The surface this binder covers is a mostly helical patch on a co-chaperone DjlA N-terminal domain-containing protein from Pseudomonadota. It presents a mixture of aromatic, aliphatic, polar and charged side chains.

The target sequence: MIGALKALFEPARKGQPEVTEHQLHLAAATLLIETARADARQDGVEEAALTATLKRSLGLSEAELSALLAEANAQADAATSLYQFTRLINDHFTPARKQELIIDMWKVAYADGDLDKYEEHLIRRVAELIYVPHEDYIRAKLAMSRR

The starting design, a 94-residue minibinder: MSKEEYEKMIKILIEEFEELIIAANKLEEDEETKEIKEFSEDAQIELEQALKEGKSPEDFLYYAILIFFGILLFKIRLRKKKKKEKKSSSSSSQ

The two are predicted to dock like this:
Amino acid sequence: MIGALKALFEPARKGQPEVTEHQLHLAAATLLIETARADARQDGVEEAALTATLKRSLGLSEAELSALLAEANAQADAATSLYQFTRLINDHFTPARKQELIIDMWKVAYADGDLDKYEEHLIRRVAELIYVPHEDYIRAKLAMSRR
Amino acid sequence: MSKEEYEKMIKILIEEFEELIIAANKLEEDEETKEIKEFSEDAQIELEQALKEGKSPEDFLYYAILIFFGILLFKIRLRKKKKKEKKSSSSSSQ
């Protein structure tokens, strides 16, 4: 099991990611919705206020906002699953094992070559959810930079 | 970790892989989309087998989050590929 699962993170990639402004806006919207849901722990009542703020801050037309929200809600469902996993990690893992997990997530992200901004944001989000101290997160990132 | 928590995590991962396969099927097949589909299908088989065995390995939770992270990385790749297909198939002139 473990060996087969580890092999799943060794992609045969060569591409260089080019991120458009829309993809950056989508990532920001998804992370903000995810944060509001995690903070509320109840429902998405604050989502309406957040979406109005997003439209104003990002300068979106109504059509652009609608498309962004549909895509962000699909990503927020994936973030809900992430929260379920990270809660169990917090219940069962030592700080040392959490640190190893963050290091291994960096290794997976670098397996494709250059680090994508979305990949870095995701790793940082996981580290926050599992309470890895910021200094330990930075140390793991710097270790990957030297190698 | 309870048996119910373990089984819930496996079912979530199986569902996430199904979504990945569906997304890949909406794109033109190339080496990358084929690899993502084959990986996802193989992973679902292993996860379904683990669900039937009913006993969690000690490290399963550790690798479950790595698998979920890998799924999110593949979703990013497919989204970029979908955008490329839209650019090549756009027809605003008539």
């Amino acid at each position: 099991m473990i060996g087969a699962l580890k092999a799943l993170f060794e992609p045969a990639r060569k591409g260089q990611p080019e991120v458009t402004e829309h993809q950056l806006h989508l990532a920001a919207a998804t992370l903000l919705i995810e944060t509001a849901r995690a903070d509320a722990r109840q429902d998405g009542v604050e989502e309406a206020a957040l979406t109005a703020t997003l439209k104003r801050s990002l300068g979106l037309s109504e059509a652009e906002l609608s498309a962004l929200l549909a895509e962000a809600n699909a990503q927020a469902d994936a973030a809900t699953s992430l929260y379920q996993f990270t809660r169990l990690i917090n219940d069962h893992f030592t700080p040392a094992r959490k640190q190893e997990l963050i290091i291994d997530m960096w290794k997976v992200a670098y397996a494709d070559g250059d680090l994508d901004k979305y990949e870095e944001h995701l790793i940082r989000r996981v580290a926050e959810l599992i309470y890895v101290p910021h200094e330990d997160y930075i140390r793991a990132k710097l270790a990957m930079s030297r190698r | 970790m309870s048996k119910e928590e373990y089984e819930k995590m496996i079912k979530i991962l199986i569902e996430e892989f199904e979504e990945l396969i569906i997304a890949a099927n909406k794109l033109e097949e190339d080496e990358e989309t084929k690899e993502i589909k084959e990986f996802s299908e193989d992973a679902q088989i292993e996860l379904e087998q683990a669900l039937k065995e009913g006993k969690s390995p000690e490290d399963f939770l550790y690798y479950a989050i790595l698998i979920f992270f890998g799924i999110l990385l593949f979703k990013i790749r497919l989204r970029k590929k979908k955008k490329k297909e839209k650019k090549s198939s756009s027809s605003s002139s008539q």

Every structure and every change in binding described here comes from computation, not measurement. Each step makes one or more replacements in the best binder so far, called the parent sequence.

## Step 1: Glu5Gly

Binder Glu5 lies in helix 1, and its contacts are unknown because the starting design cannot be placed reliably on the target. Is Glu5Gly predicted to be an improvement?

No, it is a setback and is dropped. The variant cannot be placed either, so contacts explain nothing, though glycine may destabilize the helix.

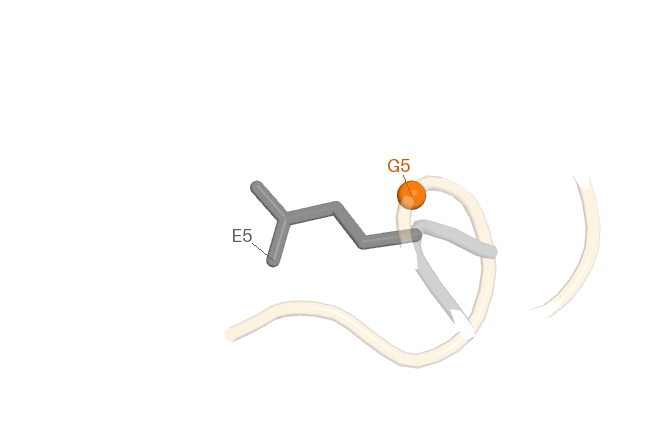
Glu5Gly, with the old side chain gray and the new one orange; target residues, blue in the close-ups, are too distant to appear here. Here and below, any dashes link polar atoms that lie close in one sampled model; the text goes by what most predictions agree on, which may be fewer bonds.

## Step 2: Leu72Gln

Binder Leu72 sits in helix 3, its partners likewise unknown. Is Leu72Gln likely to strengthen predicted binding?

Yes, and the variant becomes the parent sequence. The binder now takes a definite position, with Gln72 against target Leu122. Glutamine's polar tip may suit a partly exposed site better than a wholly hydrophobic side chain does.

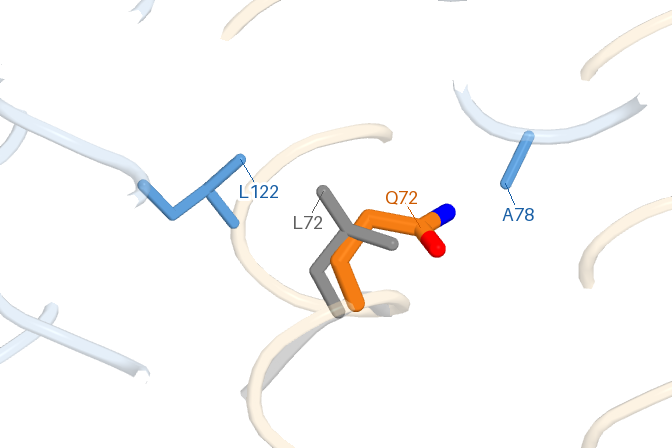
Leu72Gln near target Ala78 and Leu122, with the old binder overlaid on the new pose.

## Step 3: Lys84Gly

Binder Lys84, late in helix 3, makes no lasting contact with the target. Does Lys84Gly compromise modelled recognition?

No, recognition is essentially unaffected, and the parent sequence stays. The binder shifts, but glycine finds no partner either, suggesting that this position contributes little.

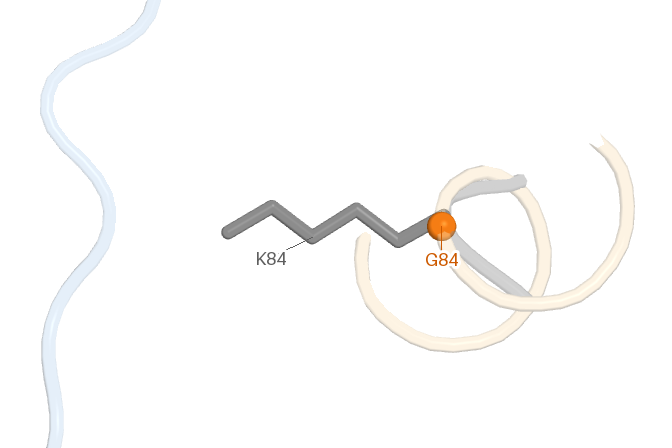
Lys84Gly, with no target residue near enough to draw.

## Step 4: Tyr62Gln

In helix 3, binder Tyr62 rests against target Phe93, Arg97, Glu100 and Leu101. It hydrogen-bonds to the backbone of the last two and to target Asp104. True or false: Tyr62Gln changes predicted binding very little?

False; it deteriorates sharply, so tyrosine stays. The variant has no dependable placement. Glutamine can form hydrogen bonds, but probably lacks the reach and broad ring that let tyrosine bond and pack at once.

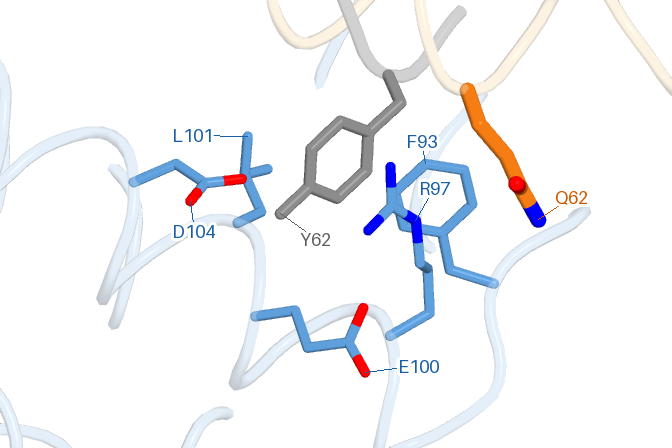
Tyr62Gln among target Phe93, Arg97, Glu100, Leu101 and Asp104.

## Step 5: Gln72Phe

Binder Gln72 touches target Leu122. What is your call on Gln72Phe: keep, cut or indifferent?

Cut; computed binding is far worse, and the binder's position becomes uncertain. Both leucine and phenylalanine trail glutamine here, which suggests a preference for polarity, although the contacts do not show why.

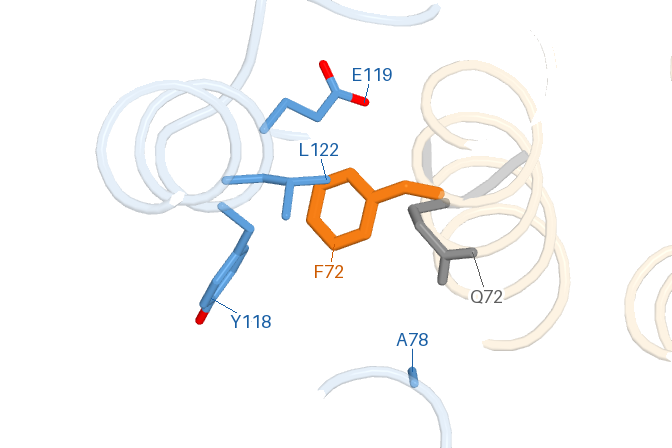
Gln72Phe overlaid on the earlier pose, beside target Ala78, Tyr118, Glu119 and Leu122.

## Step 6: Met9Phe

From helix 1, binder Met9 leans on target Phe85 and Leu88. Is Met9Phe predicted to improve on the parent sequence?

No, the two are roughly equal, and methionine remains. The ring keeps both partners and adds target Gln84. As the binder shifts, its Leu73 meets target Val108, while its Ile12 and Leu13 leave target Phe85. The gains and losses plausibly cancel.

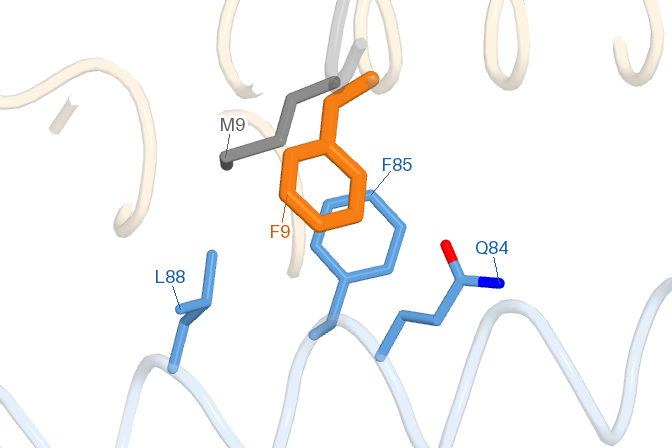
Met9Phe with target Gln84, Phe85 and Leu88.

## Step 7: Ala64Met + Phe69Asp + Arg77Val

Along helix 3, binder Ala64 touches target Phe85, and binder Phe69 nestles among target Met105, Val108, Ala109, Leu122 and Ile123. Binder Arg77 forms a salt bridge with target Asp112. Are these replacements expected to strengthen binding?

No, they are predicted to weaken it greatly and are discarded. No convincing arrangement survives. Burying aspartate's charge in a hydrophobic pocket is a likely cost, but crowding at position 64 or the lost salt bridge could also contribute.

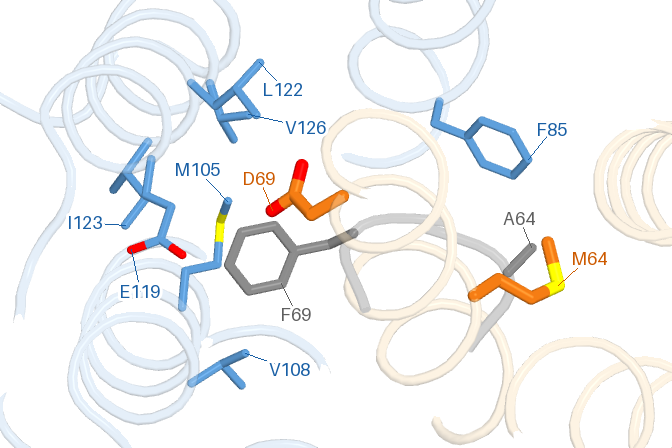
Phe69Asp and Ala64Met with target residues including Phe85, Met105, Val108, Leu122 and Ile123.

## Step 8: Lys80Met

Binder Lys80, in helix 3, makes a salt bridge with target Asp116. Does Lys80Met compromise predicted recognition?

No, it is about the same, and lysine is retained. Methionine has no regular partner, while binder Met1 gains contact with target His92. The bridge may be worth little, as is common where water competes for the charges.

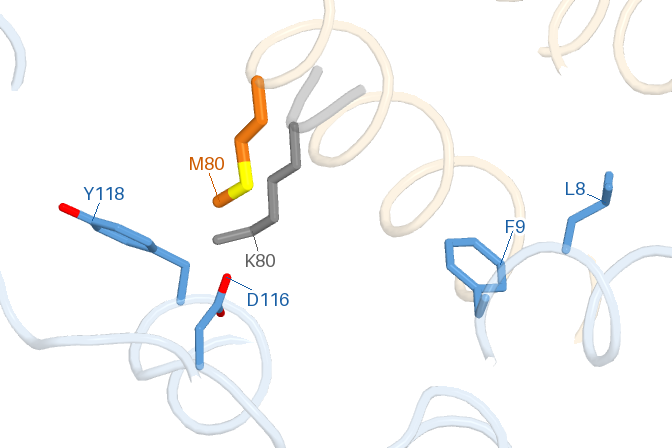
Lys80Met near target Leu8, Phe9, Asp116 and Tyr118.

## Step 9: Leu61Phe

Binder Leu61, early in helix 3, fits against target Leu88, Ile89, His92 and Phe93. True or false: Leu61Phe makes little difference to computed binding?

False; it worsens, so leucine stays. The variant cannot be positioned with confidence. Since both side chains are hydrophobic, the likely problem is shape: a larger, rigid ring may not fit this niche.

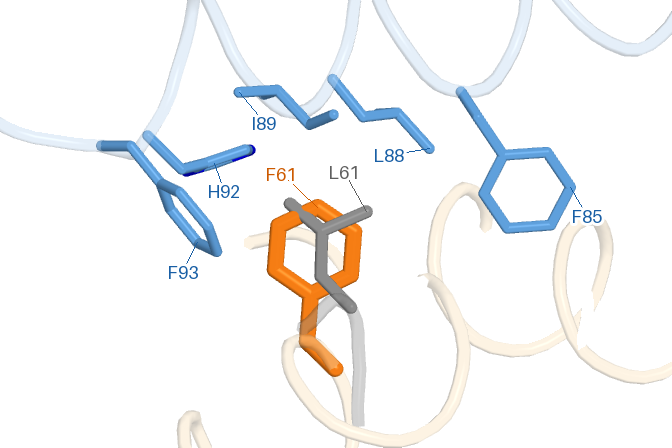
Leu61Phe amid target Phe85, Leu88, Ile89, His92 and Phe93.

## Step 10: Phe74Lys + Lys83Arg + Lys86Glu

Binder Phe74, Lys83 and Lys86, all in helix 3, have no consistent target partners. Would you keep these replacements, cut them or call them indifferent?

Keep; predicted binding improves greatly, giving a new parent sequence. Binder Lys74 forms a salt bridge with target Asp112. Binder Arg83 lies against target His22, hydrogen-bonds to it and pairs with target Glu71, while binder Glu86 stays unengaged. The pose moves, bringing binder Leu73 onto target Val108 and Asp112 and taking binder Leu13 off target Phe85. The new charge pairs probably help, but no single replacement can take the credit.

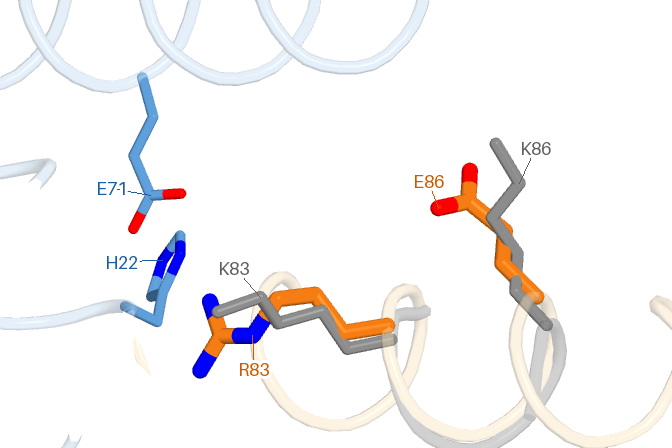
Lys83Arg and Lys86Glu with target His22 and Glu71, the old binder overlaid on the new pose.

## Step 11: Ile65Trp

Binder Ile65, in helix 3, contacts target Phe85, Ile89 and Leu101. Is Ile65Trp predicted to be an improvement?

Yes, and it is carried forward. Tryptophan keeps those partners and also reaches target Leu82, Met105 and Val126, apparently filling hydrophobic space that isoleucine leaves empty. Elsewhere, binder Ile76 meets target Glu119, while binder Phe69, Leu73 and Arg79 lose touch with target Ala109, Asp112 and Glu71, respectively.

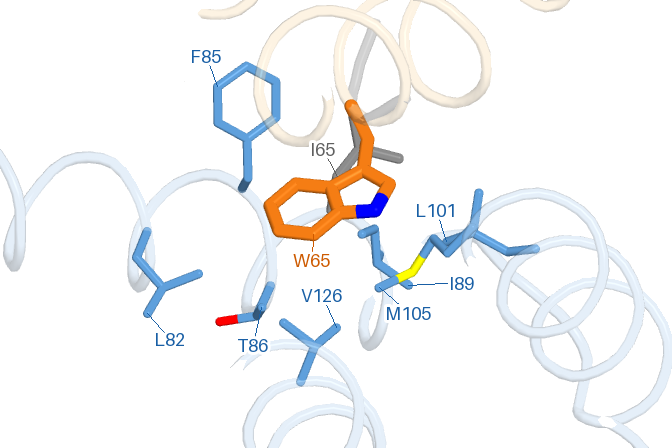
Ile65Trp among target Leu82, Phe85, Thr86, Ile89, Leu101, Met105 and Val126.

## Step 12: Arg77Lys

In the current parent sequence, binder Arg77 only hydrogen-bonds to the backbone of target Asp112. Is Arg77Lys likely to strengthen modelled binding?

Yes, and lysine joins the parent sequence. It keeps that bond and adds a salt bridge to the same aspartate, perhaps because its shorter side chain places the charge better. The binder also resettles: its Met1 and Glu58 meet target His92 and Phe93, and its Glu5 nears the like-charged target Asp91. Binder Met9, Leu61 and Ala64 part from target Leu88, Ile89 and Phe85, respectively, so the effect may not be purely local.

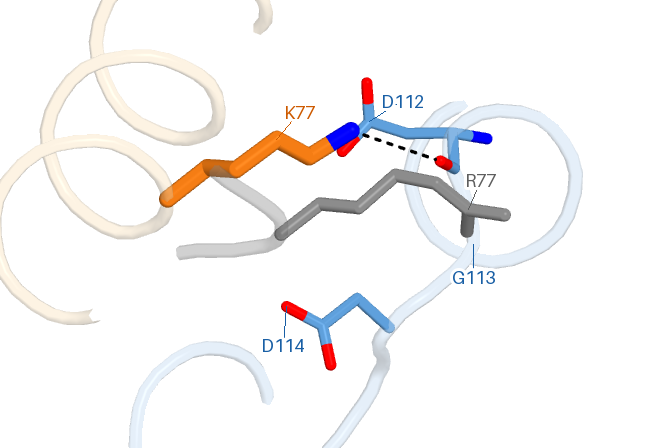
Arg77Lys beside target Asp112, Gly113 and Asp114.

## Step 13: Glu19Met + Trp65Arg + Phe68Leu

Binder Glu19, in helix 1, has no persistent contact. Binder Trp65 fills the hollow around target Phe85, Ile89 and Met105, and nearby binder Phe68 covers target Ser81, Leu82 and Phe85. Do these replacements compromise predicted recognition?

Yes, severely, and none is kept. The binder loses its defined placement. Arginine probably brings an unpaired charge into the hollow, and leucine offers less surface than phenylalanine, but their effects cannot be separated.

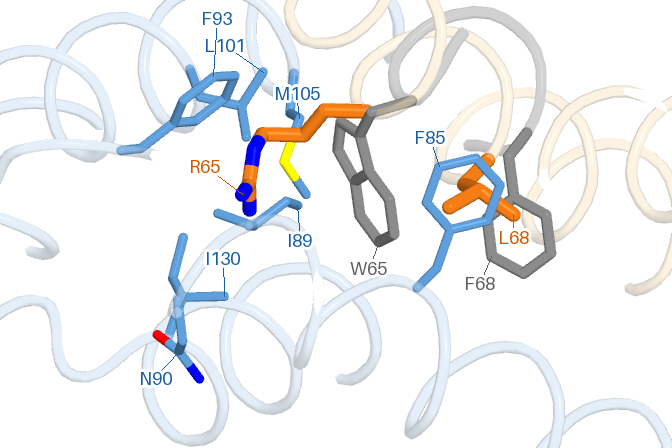
Trp65Arg and Phe68Leu overlaid on the earlier pose, with target residues including Phe85, Ile89, Leu101 and Met105.

## Step 14: Glu58Gln + Leu61Thr + Tyr62Phe

In helix 3, binder Glu58 touches target Phe93, and binder Leu61 meets target Phe85, Leu88, His92 and Phe93. Binder Tyr62 still hydrogen-bonds to target Asp104 and the nearby backbone. True or false: these replacements leave computed binding almost unchanged?

False; it falls steeply, and the parent sequence stands. No trustworthy pose emerges. Phenylalanine lacks tyrosine's hydrogen-bonding hydroxyl, and threonine is smaller and more polar than leucine. Either could matter, but neither is tested alone.

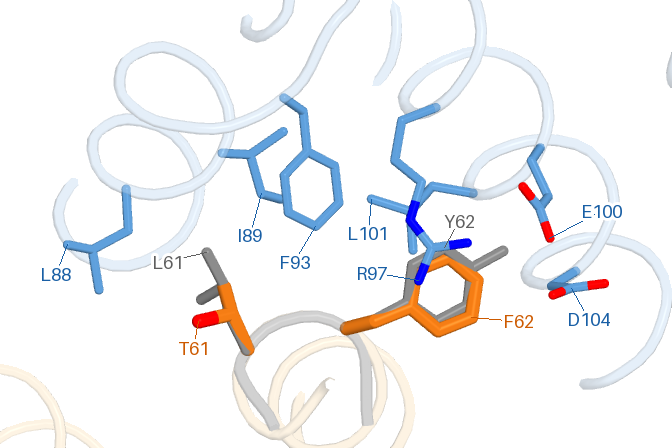
Tyr62Phe and Leu61Thr with target Leu88, Ile89, Phe93, Arg97, Glu100, Leu101 and Asp104.

## Step 15: Leu61Asp

Binder Leu61 still sits among target Phe85, Leu88, His92 and Phe93. What is your verdict on Leu61Asp: keep, cut or indifferent?

Cut; predicted binding is much worse, with no clear seat for the binder. Aspartate would have to shed water to enter a largely nonpolar niche. Together with Leu61Phe, this suggests that the site demands both hydrophobicity and a particular shape.

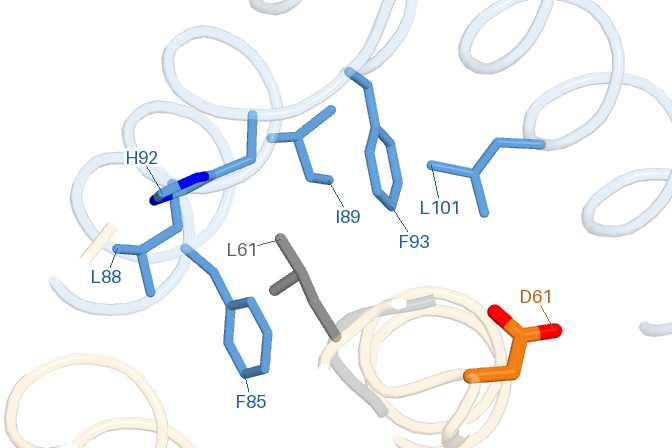
Leu61Asp overlaid on the earlier pose, among target Phe85, Leu88, Ile89, His92, Phe93 and Leu101.

## Step 16: Glu19Leu

Binder Glu19 makes no sustained contact with the target. Is Glu19Leu predicted to improve on the parent sequence?

No, it does worse and is dropped. Leucine finds no partner either, but the pose shifts. Binder Ala64 regains target Phe85, while binder Lys80 loses its salt bridge and backbone hydrogen bond to target Asp114. That loss may explain the decline, though how the replacement causes it is unclear.

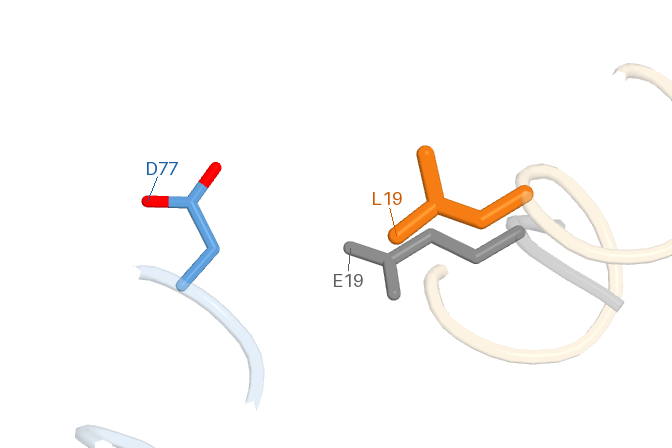
Glu19Leu with target Asp77.

## What this target wants

The best design is the one from step 12, predicted to bind far better than the start. It carries Ile65Trp + Leu72Gln + Phe74Lys + Arg77Lys + Lys83Arg + Lys86Glu.

Its sequence: MSKEEYEKMIKILIEEFEELIIAANKLEEDEETKEIKEFSEDAQIELEQALKEGKSPEDFLYYAWLIFFGIQLKKIKLRKKKRKEEKSSSSSSQ

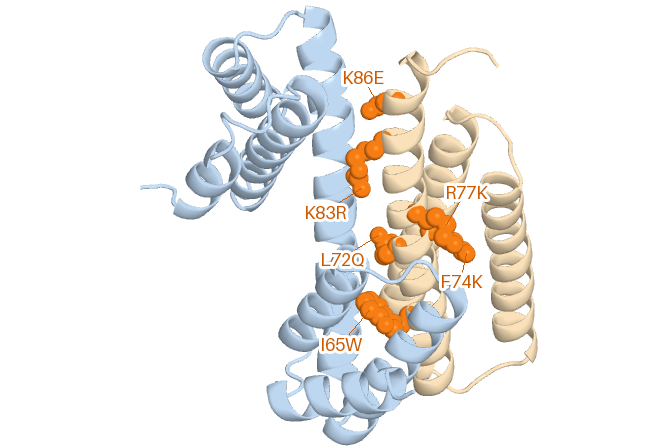
The final complex, with the target pale blue, the binder pale orange and side chains that differ from the start as orange spheres.

The predictions favor a hydrophobic stripe along binder helix 3: leucine at 61, tyrosine at 62 to combine packing with hydrogen bonds, and tryptophan at 65 to fill the broad hollow. Binder Phe68 and Phe69 extend the stripe, though neither is tested alone, and Met9, Ile12 and Leu13 of binder helix 1 help cover target Phe85.

Farther along, they favor positive charge facing the target's acidic residues. Binder Lys74 and Lys77 pair with target Asp112. Binder Lys80 reaches target Asp114, Asp116 and Glu119, although methionine does about as well there in an earlier parent sequence. At binder position 72, glutamine is preferred to leucine or phenylalanine, even though it has no regular target contact in the final complex.

The predictions argue against putting charges into the hydrophobic stripe, swapping leucine for a bulky ring at 61, or giving up the tyrosine at 62. They also caution against assuming that a position outside the interface, such as binder Glu19, is free to change.